Designing a minibinder against ribosomal protein uL10

The target was large ribosomal subunit protein uL10 from Alkaliphilus metalliredigens.

Target sequence: MSKVIEMKEKVVAEITEKFEKSIAAVVVDYRGLKVEEVTELRAKFREAGVEYKVYKNTMMRRAARNAGMEEMVADLVGPNAVAFSYEDPVAPARILNDFAKNHKALELKVGFVEGSFYDEEKLKELASVPSREVLIAKLLSSFNAPMANFACLIKAIADKKTEQEA

Starting binder sequence: HDLEALEDYEDYFNDFYDEQYNYYDKLLSRSGDAKLRREVLGIARSIKSTFDRLMDEAKEAVQ

A model of the two together, with the target as the first chain:
Amino acid sequence: MSKVIEMKEKVVAEITEKFEKSIAAVVVDYRGLKVEEVTELRAKFREAGVEYKVYKNTMMRRAARNAGMEEMVADLVGPNAVAFSYEDPVAPARILNDFAKNHKALELKVGFVEGSFYDEEKLKELASVPSREVLIAKLLSSFNAPMANFACLIKAIADKKTEQEA
Amino acid sequence: HDLEALEDYEDYFNDFYDEQYNYYDKLLSRSGDAKLRREVLGIARSIKSTFDRLMDEAKEAVQ
């Protein structure tokens, strides 16, 4: 029967397209998470626009090869899910790493971020990078005092000049 | 006096800017997100450019 083969080929094509279109894809071992924990994790991903899917490893391995992501294939054993991000390259790793802090059963494994392979250690480093909005806010906030102190210096100079001219 | 005070503050600000720039450059180089790195460092450079212009104006005003 060719229909089973056709369905498997469609699933592989689906995963391949997601790997190719995503800016980041992170593989996680979800073994041991309770239904409530999976529901909470999915909600956090939904808020960030990250797609979280469970696929059979044989199909994920084929899709990874098709997408040129051979480095991940050896780690696609055991129960795995994939978090796909299409806009924020850090969101999957950040959400998973933060969630794993309070949910020891969750284990980050490997990923591809902007065309580069990331092992577990690199994923944890990536997860420490704040979101775009937080980074920009932090940068601007860091310059608040230096700019305010500059303005105070200028005002002191101007006040001294006015006093001397009087 | 006033020129020296401005020049001392300029040195401080340049050091602070260099620290911030290197921090974000290092952080974002590890992220692999070249577009975000360019955007964040671009904002930092815009702040520095504004400071430099205002500092030059202040120096001219006291000379």

All structures were generated by a model, and all effects on binding were predicted from them rather than measured.

The first design carried E60K, and modelled binding moved neither up nor down relative to the parent sequence, the best binder so far. Neither glutamate nor lysine at this helix 2 position made a lasting contact with the target, which probably explained the tolerance for a reversed charge. The mutation was not kept.

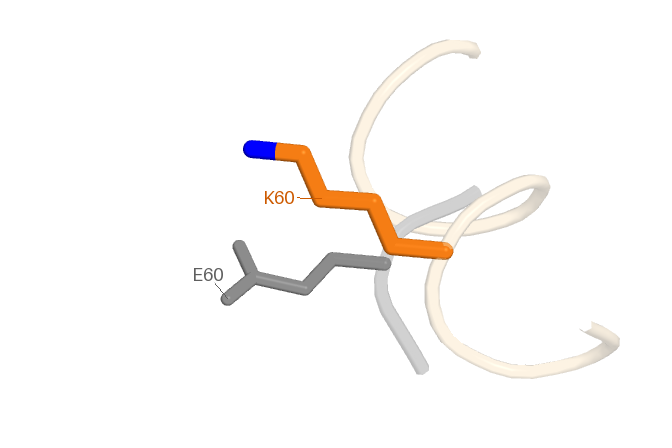
E60K, with no target residue near enough to draw; close-ups show old side chains in gray, new ones in orange and target residues in blue. In every panel, a dashed line is a polar contact in that particular model; a bond that most other predictions lack is treated as absent in the text.

D33L+A34P made the predicted interaction stronger and became the parent sequence. In the loop between the binder's helices, D33 had touched target P89 and formed a backbone hydrogen bond to E114. Leucine lay against target P89, E114 and L126, a largely nonpolar site better suited to hydrocarbon than to a carboxylate. P34, at the start of helix 2, grazed target E114, where alanine had made no steady contact. Binder G32 and K35 gained backbone hydrogen bonds to target Y118 and E114, respectively, while binder L27 and S31 left target V129. This design could not divide the credit between its two mutations.

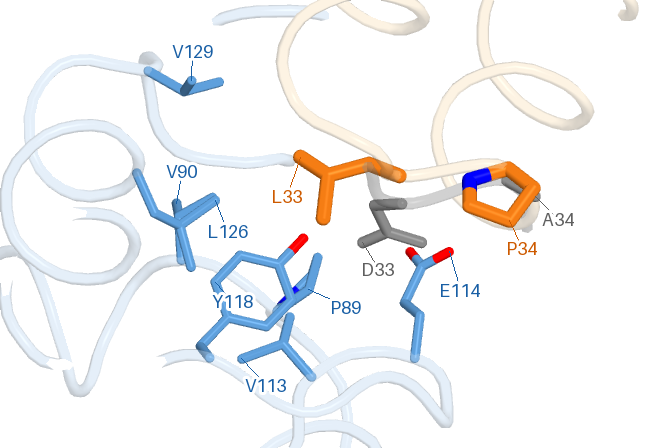
D33L+A34P near target P89, E114, Y118 and L126, with the old binder laid onto the new pose.

The Y12H+G32A mutant was expected to bind about as well as the parent sequence, and was set aside. On helix 1, Y12 had only brushed target P146, and histidine made no steady contact. Alanine in the loop retained the hydrogen bond to target Y118, which came from the backbone and did not require glycine.

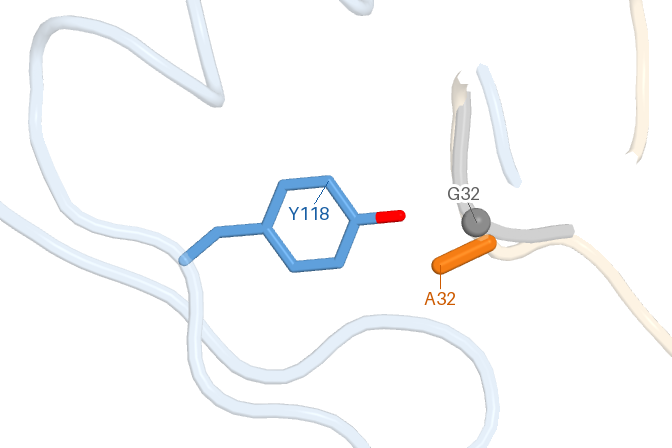
G32A beside target Y118.

Introducing L33V left predicted binding intact, and leucine stayed. The shorter valine still rested on target P89 and E114 but no longer reached L126. A smaller nonpolar side chain apparently sufficed in the loop.

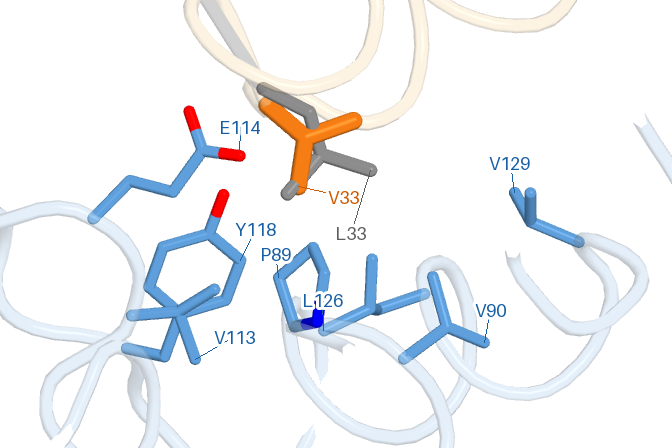
L33V among target P89, E114 and L126.

Per the model, binding after Y12R held level, so the parent sequence stood. Arginine gave up tyrosine's marginal contact with target P146 and found no replacement, again suggesting that this position contributed little.

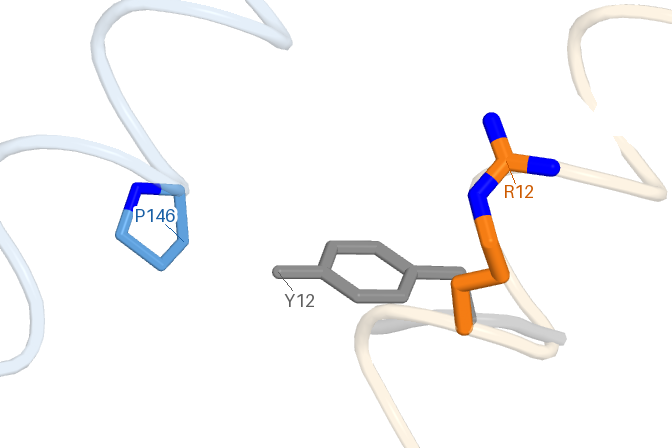
Y12R near target P146.

Relative to the parent sequence, L36D weakened the computed interaction and was dropped. L36, early in helix 2, had nestled against target P89, R132 and L135, with a backbone hydrogen bond to E114. Aspartate formed a salt bridge with R132 but lost the other contacts, and binder L33 and K35 also parted from target E114. The ion pair and some new packing nearby seemed insufficient to repay the loss of nonpolar contact and backbone bonds.

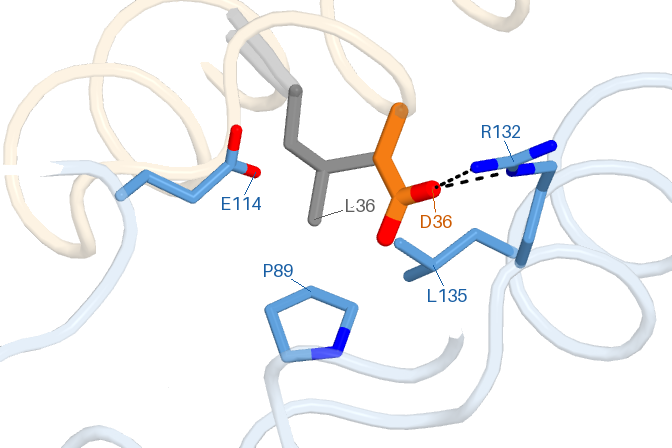
L36D with target P89, E114, R132 and L135.

The Y9W mutant was predicted to bind much as the parent sequence did, and was not adopted. On helix 1, tyrosine had lain against target N149, F150 and L153 and hydrogen-bonded to the backbone of P146. Tryptophan preserved that packing and exchanged the bond for packing on P146. Either aromatic ring appeared to cover this surface adequately.

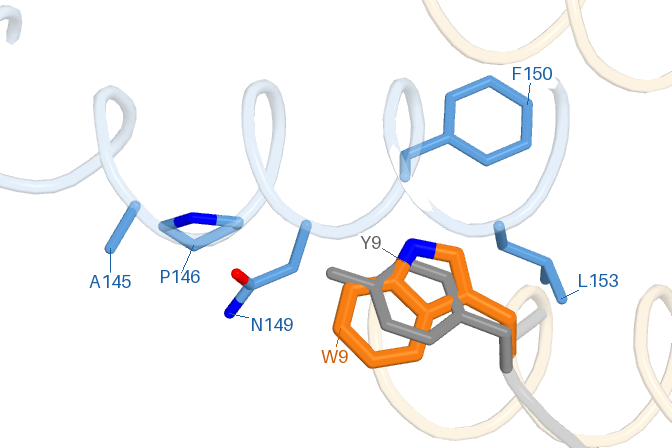
Y9W against target P146, N149, F150 and L153.

Introducing K35R had no clear effect on modelled binding, and lysine remained. Both side chains, near the start of helix 2, leaned on target I23 and E114, and the backbone bond to E114 persisted. Neither formed a salt bridge with that glutamate, hinting that their hydrocarbon stems mattered more than their charge.

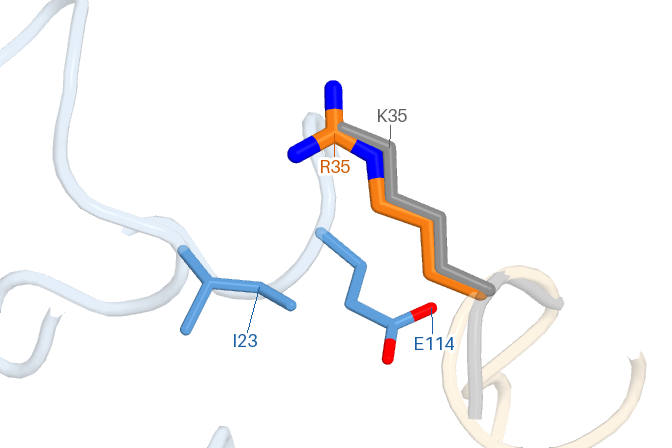
K35R beside target I23 and E114.

Predicted binding moved downward after F16A+L36Y, and the pair was discarded. F16 on helix 1 had covered target S142, F143 and P146, none of which alanine held. Y36 kept leucine's packing partners and added target V90 and a hydrogen bond to D88, but lost the backbone bond to E114. Removing the phenyl ring was a plausible cause, although the effect of the tyrosine could not be separated from it.

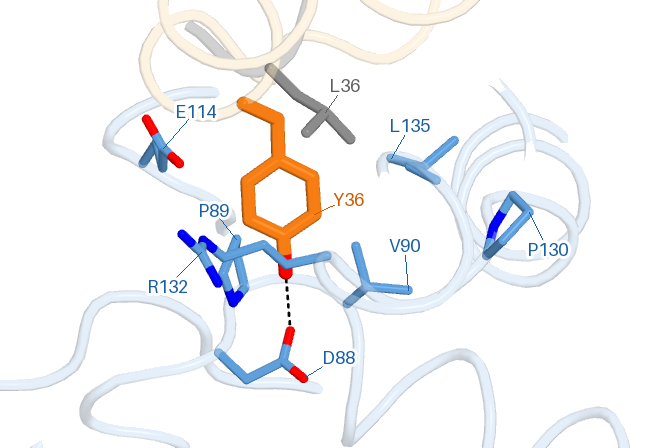
L36Y among target D88, P89, V90, E114, R132 and L135.

L28Y+F51E made the modelled interaction weaker than that of the parent sequence and was not kept. Late in helix 1, L28 had skimmed target V129 and L135, whereas tyrosine settled on L135. On helix 2, F51 had rested on target M147 and F150, and glutamate retained only F150. Binder G32 also lost its bond to target Y118. A charge against such a greasy surface was probably costly, but either mutation could have contributed.

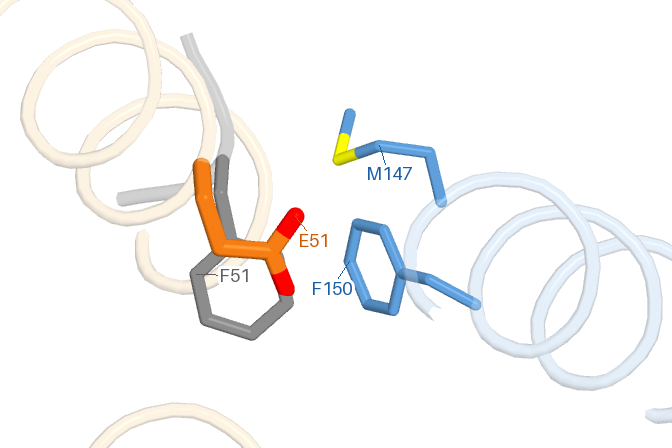
F51E next to target M147 and F150.

The K35F mutant was expected to bind more tightly than the parent sequence, and took its place. Phenylalanine had the same partners as lysine, target I23 and E114, and the same backbone bond. A rigid nonpolar ring may have covered I23 better than the flexible, charged lysine or arginine, though the contacts alone did not establish this. Binder Q20 gained a hydrogen bond to target S142, but that bond had also appeared in designs with no benefit.

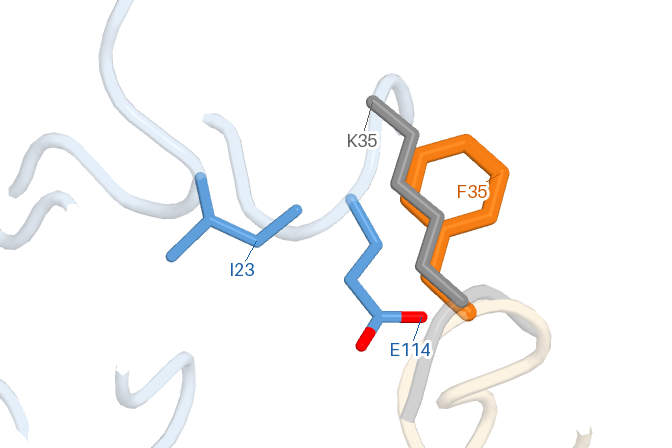
K35F against target I23 and E114.

Introducing F35Y+E39R lowered predicted binding, so the parent sequence was retained. Tyrosine reproduced phenylalanine's contacts with target I23 and E114. On helix 2, E39 had formed a salt bridge with target R132, and arginine replaced it with two positive charges close together. Repulsion was the likelier explanation, although a cost from the tyrosine hydroxyl was not excluded.

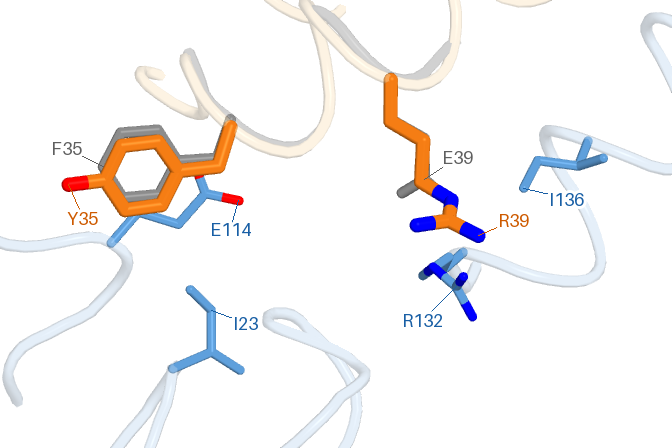
F35Y+E39R with target I23, E114, R132 and I136.

Per the model, binding after Q20E neither rose nor fell appreciably, and glutamine stayed. Both residues, midway along helix 1, hydrogen-bonded to target S142 and lay against F143. They are similar in shape, and either can accept a hydrogen bond from serine.

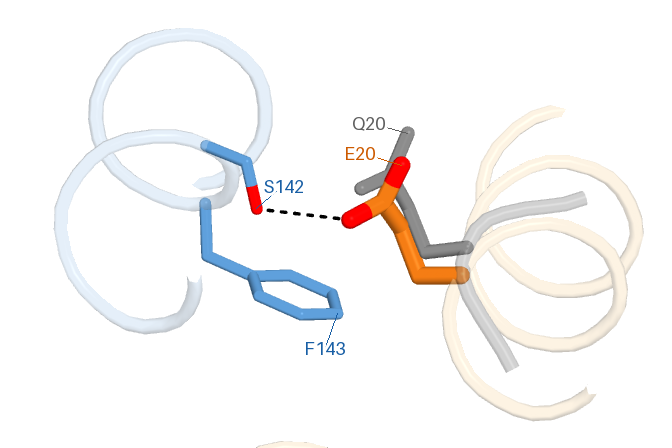
Q20E beside target S142 and F143.

D2A made the computed interaction neither stronger nor weaker and was not carried forward. At the start of helix 1, alanine kept the contact with target I157 but gave up the salt bridge to K160. Ion pairs at the edge of an interface compete with water, which may be why this one proved dispensable.

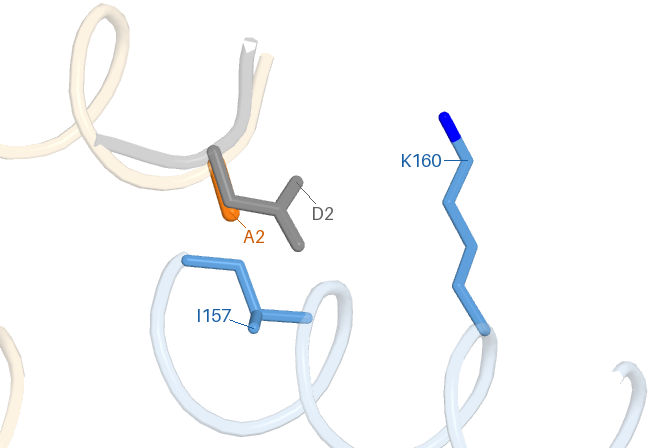
D2A near target I157 and K160.

The L33Q mutant was predicted to bind far less tightly than the parent sequence and was rejected. Leucine had sat firmly on target P89, E114 and L126, whereas glutamine only grazed them and nearby V90 and V129. Binder P34 lost target E114, F35 lost target I23, and Q20 lost its bond to target S142. Since valine had been tolerated, polarity seemed to be the problem, loosening the loop and its neighbours together.

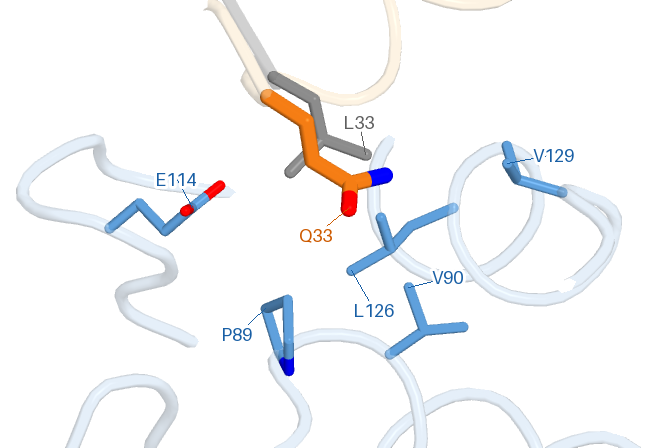
L33Q near target P89, V90, E114, L126 and V129, with the old binder laid onto the new pose.

Introducing D2S+L28V reduced modelled binding, and neither mutation was kept. Serine, like alanine, touched target I157 without the salt bridge to K160. Valine rested on target L135, binder Y24 gained contacts with target K138, and binder L33 slipped off target P89. Given the neutral result for D2A, suspicion fell on valine, which favors helices less than leucine and might have displaced the adjoining loop, but it was not tested alone.

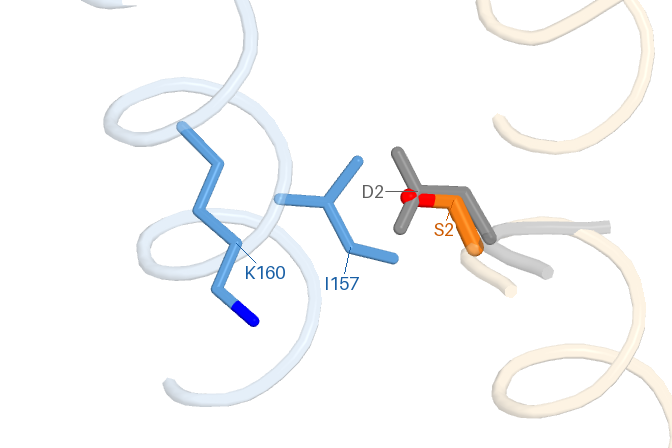
D2S near target I157 and K160.

Computed binding after L6I+F51I stayed level with the parent sequence, which was retained. On helix 1, I6 kept target I157 but lost L153. I51 kept target M147 but lost F150, and binder F13 also left M147. Somewhat thinner packing was thus tolerated, perhaps because both replacements remained hydrophobic.

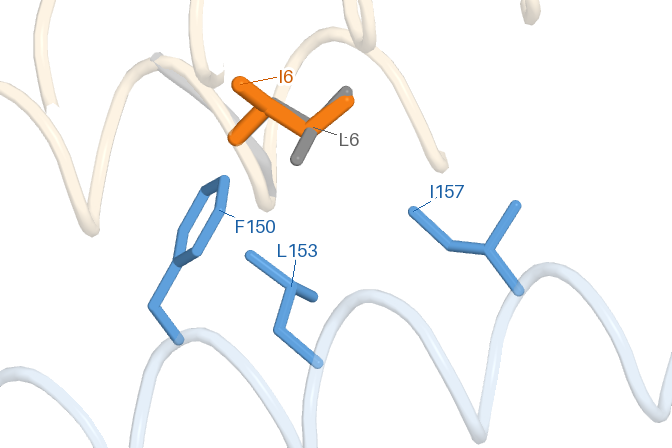
L6I with target F150, L153 and I157.

D2L left the predicted strength of the interaction about the same and was not adopted. Leucine lay against target I157 and K161 in place of aspartate's contact with I157 and salt bridge to K160. Extra nonpolar bulk at this tip of the binder apparently offered no net advantage.

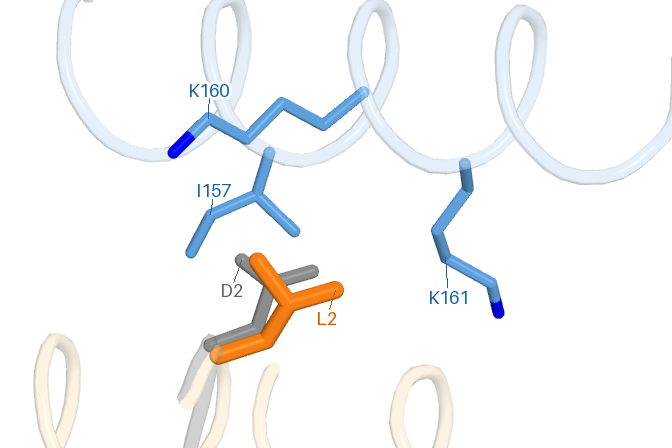
D2L beside target I157, K160 and K161.

The L33D mutant was expected to bind far more weakly than the parent sequence and was discarded. Restoring the original aspartate removed all steady target contact at this position, and binder S31 and G32 lost their backbone bonds to target Y118. A carboxylate was presumably ill suited to a nonpolar site bordered by the acidic target E114. Because P34 and F35 were still present, this reversion showed that they could not sustain the predicted gain without a suitable residue at 33.

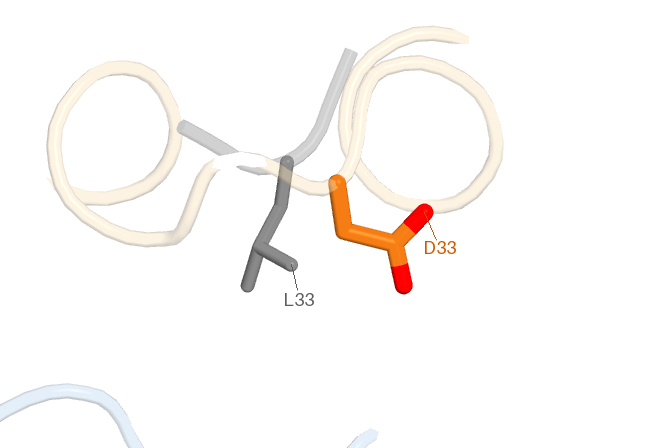
L33D, with the old binder laid onto the new pose and no target residue near enough to draw.

The best design overall carried D33L+A34P+K35F and was predicted to bind far better than the starting sequence, with a confidently modelled interface.

Final binder sequence: HDLEALEDYEDYFNDFYDEQYNYYDKLLSRSGLPFLRREVLGIARSIKSTFDRLMDEAKEAVQ

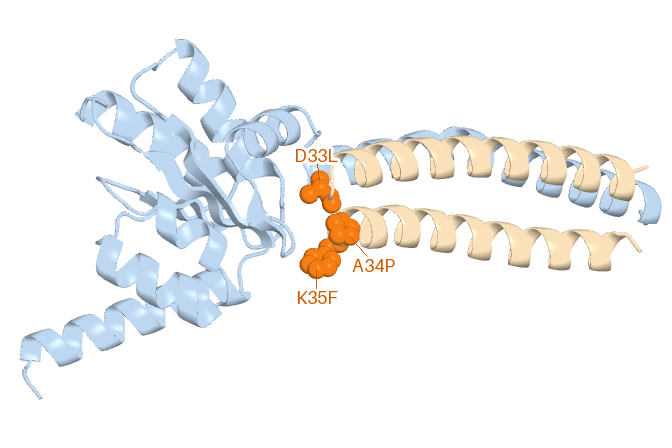
The final complex, with the target in pale blue, the binder in pale orange and side chains that differ from the start as orange spheres.

Taken together, the predictions favored a nonpolar grip around the binder's loop. Position 33 needed a hydrophobic side chain, leucine or valine, at the site formed by target P89, E114 and L126. Position 35 did better with phenylalanine than with a basic residue against target I23, and position 36 with leucine than with aspartate against target P89 and L135. Backbone hydrogen bonds to target E114 and Y118 accompanied this packing.

Along the helices, binder Y9, F13, F16, Y24, I43, I47 and F51 covered the target's hydrophobic stretch from L135 to L153, though several were never varied. Less directly, the predictions favored keeping a ring at 16, leucine at 28, a nonpolar residue at 51 and an acid at 39 opposite target R132. Binder positions 12 and 60 tolerated the changes tried, as did position 2 when mutated alone. The clearest things to avoid were a polar or acidic residue at 33 and giving up nonpolar packing at 36 for a salt bridge.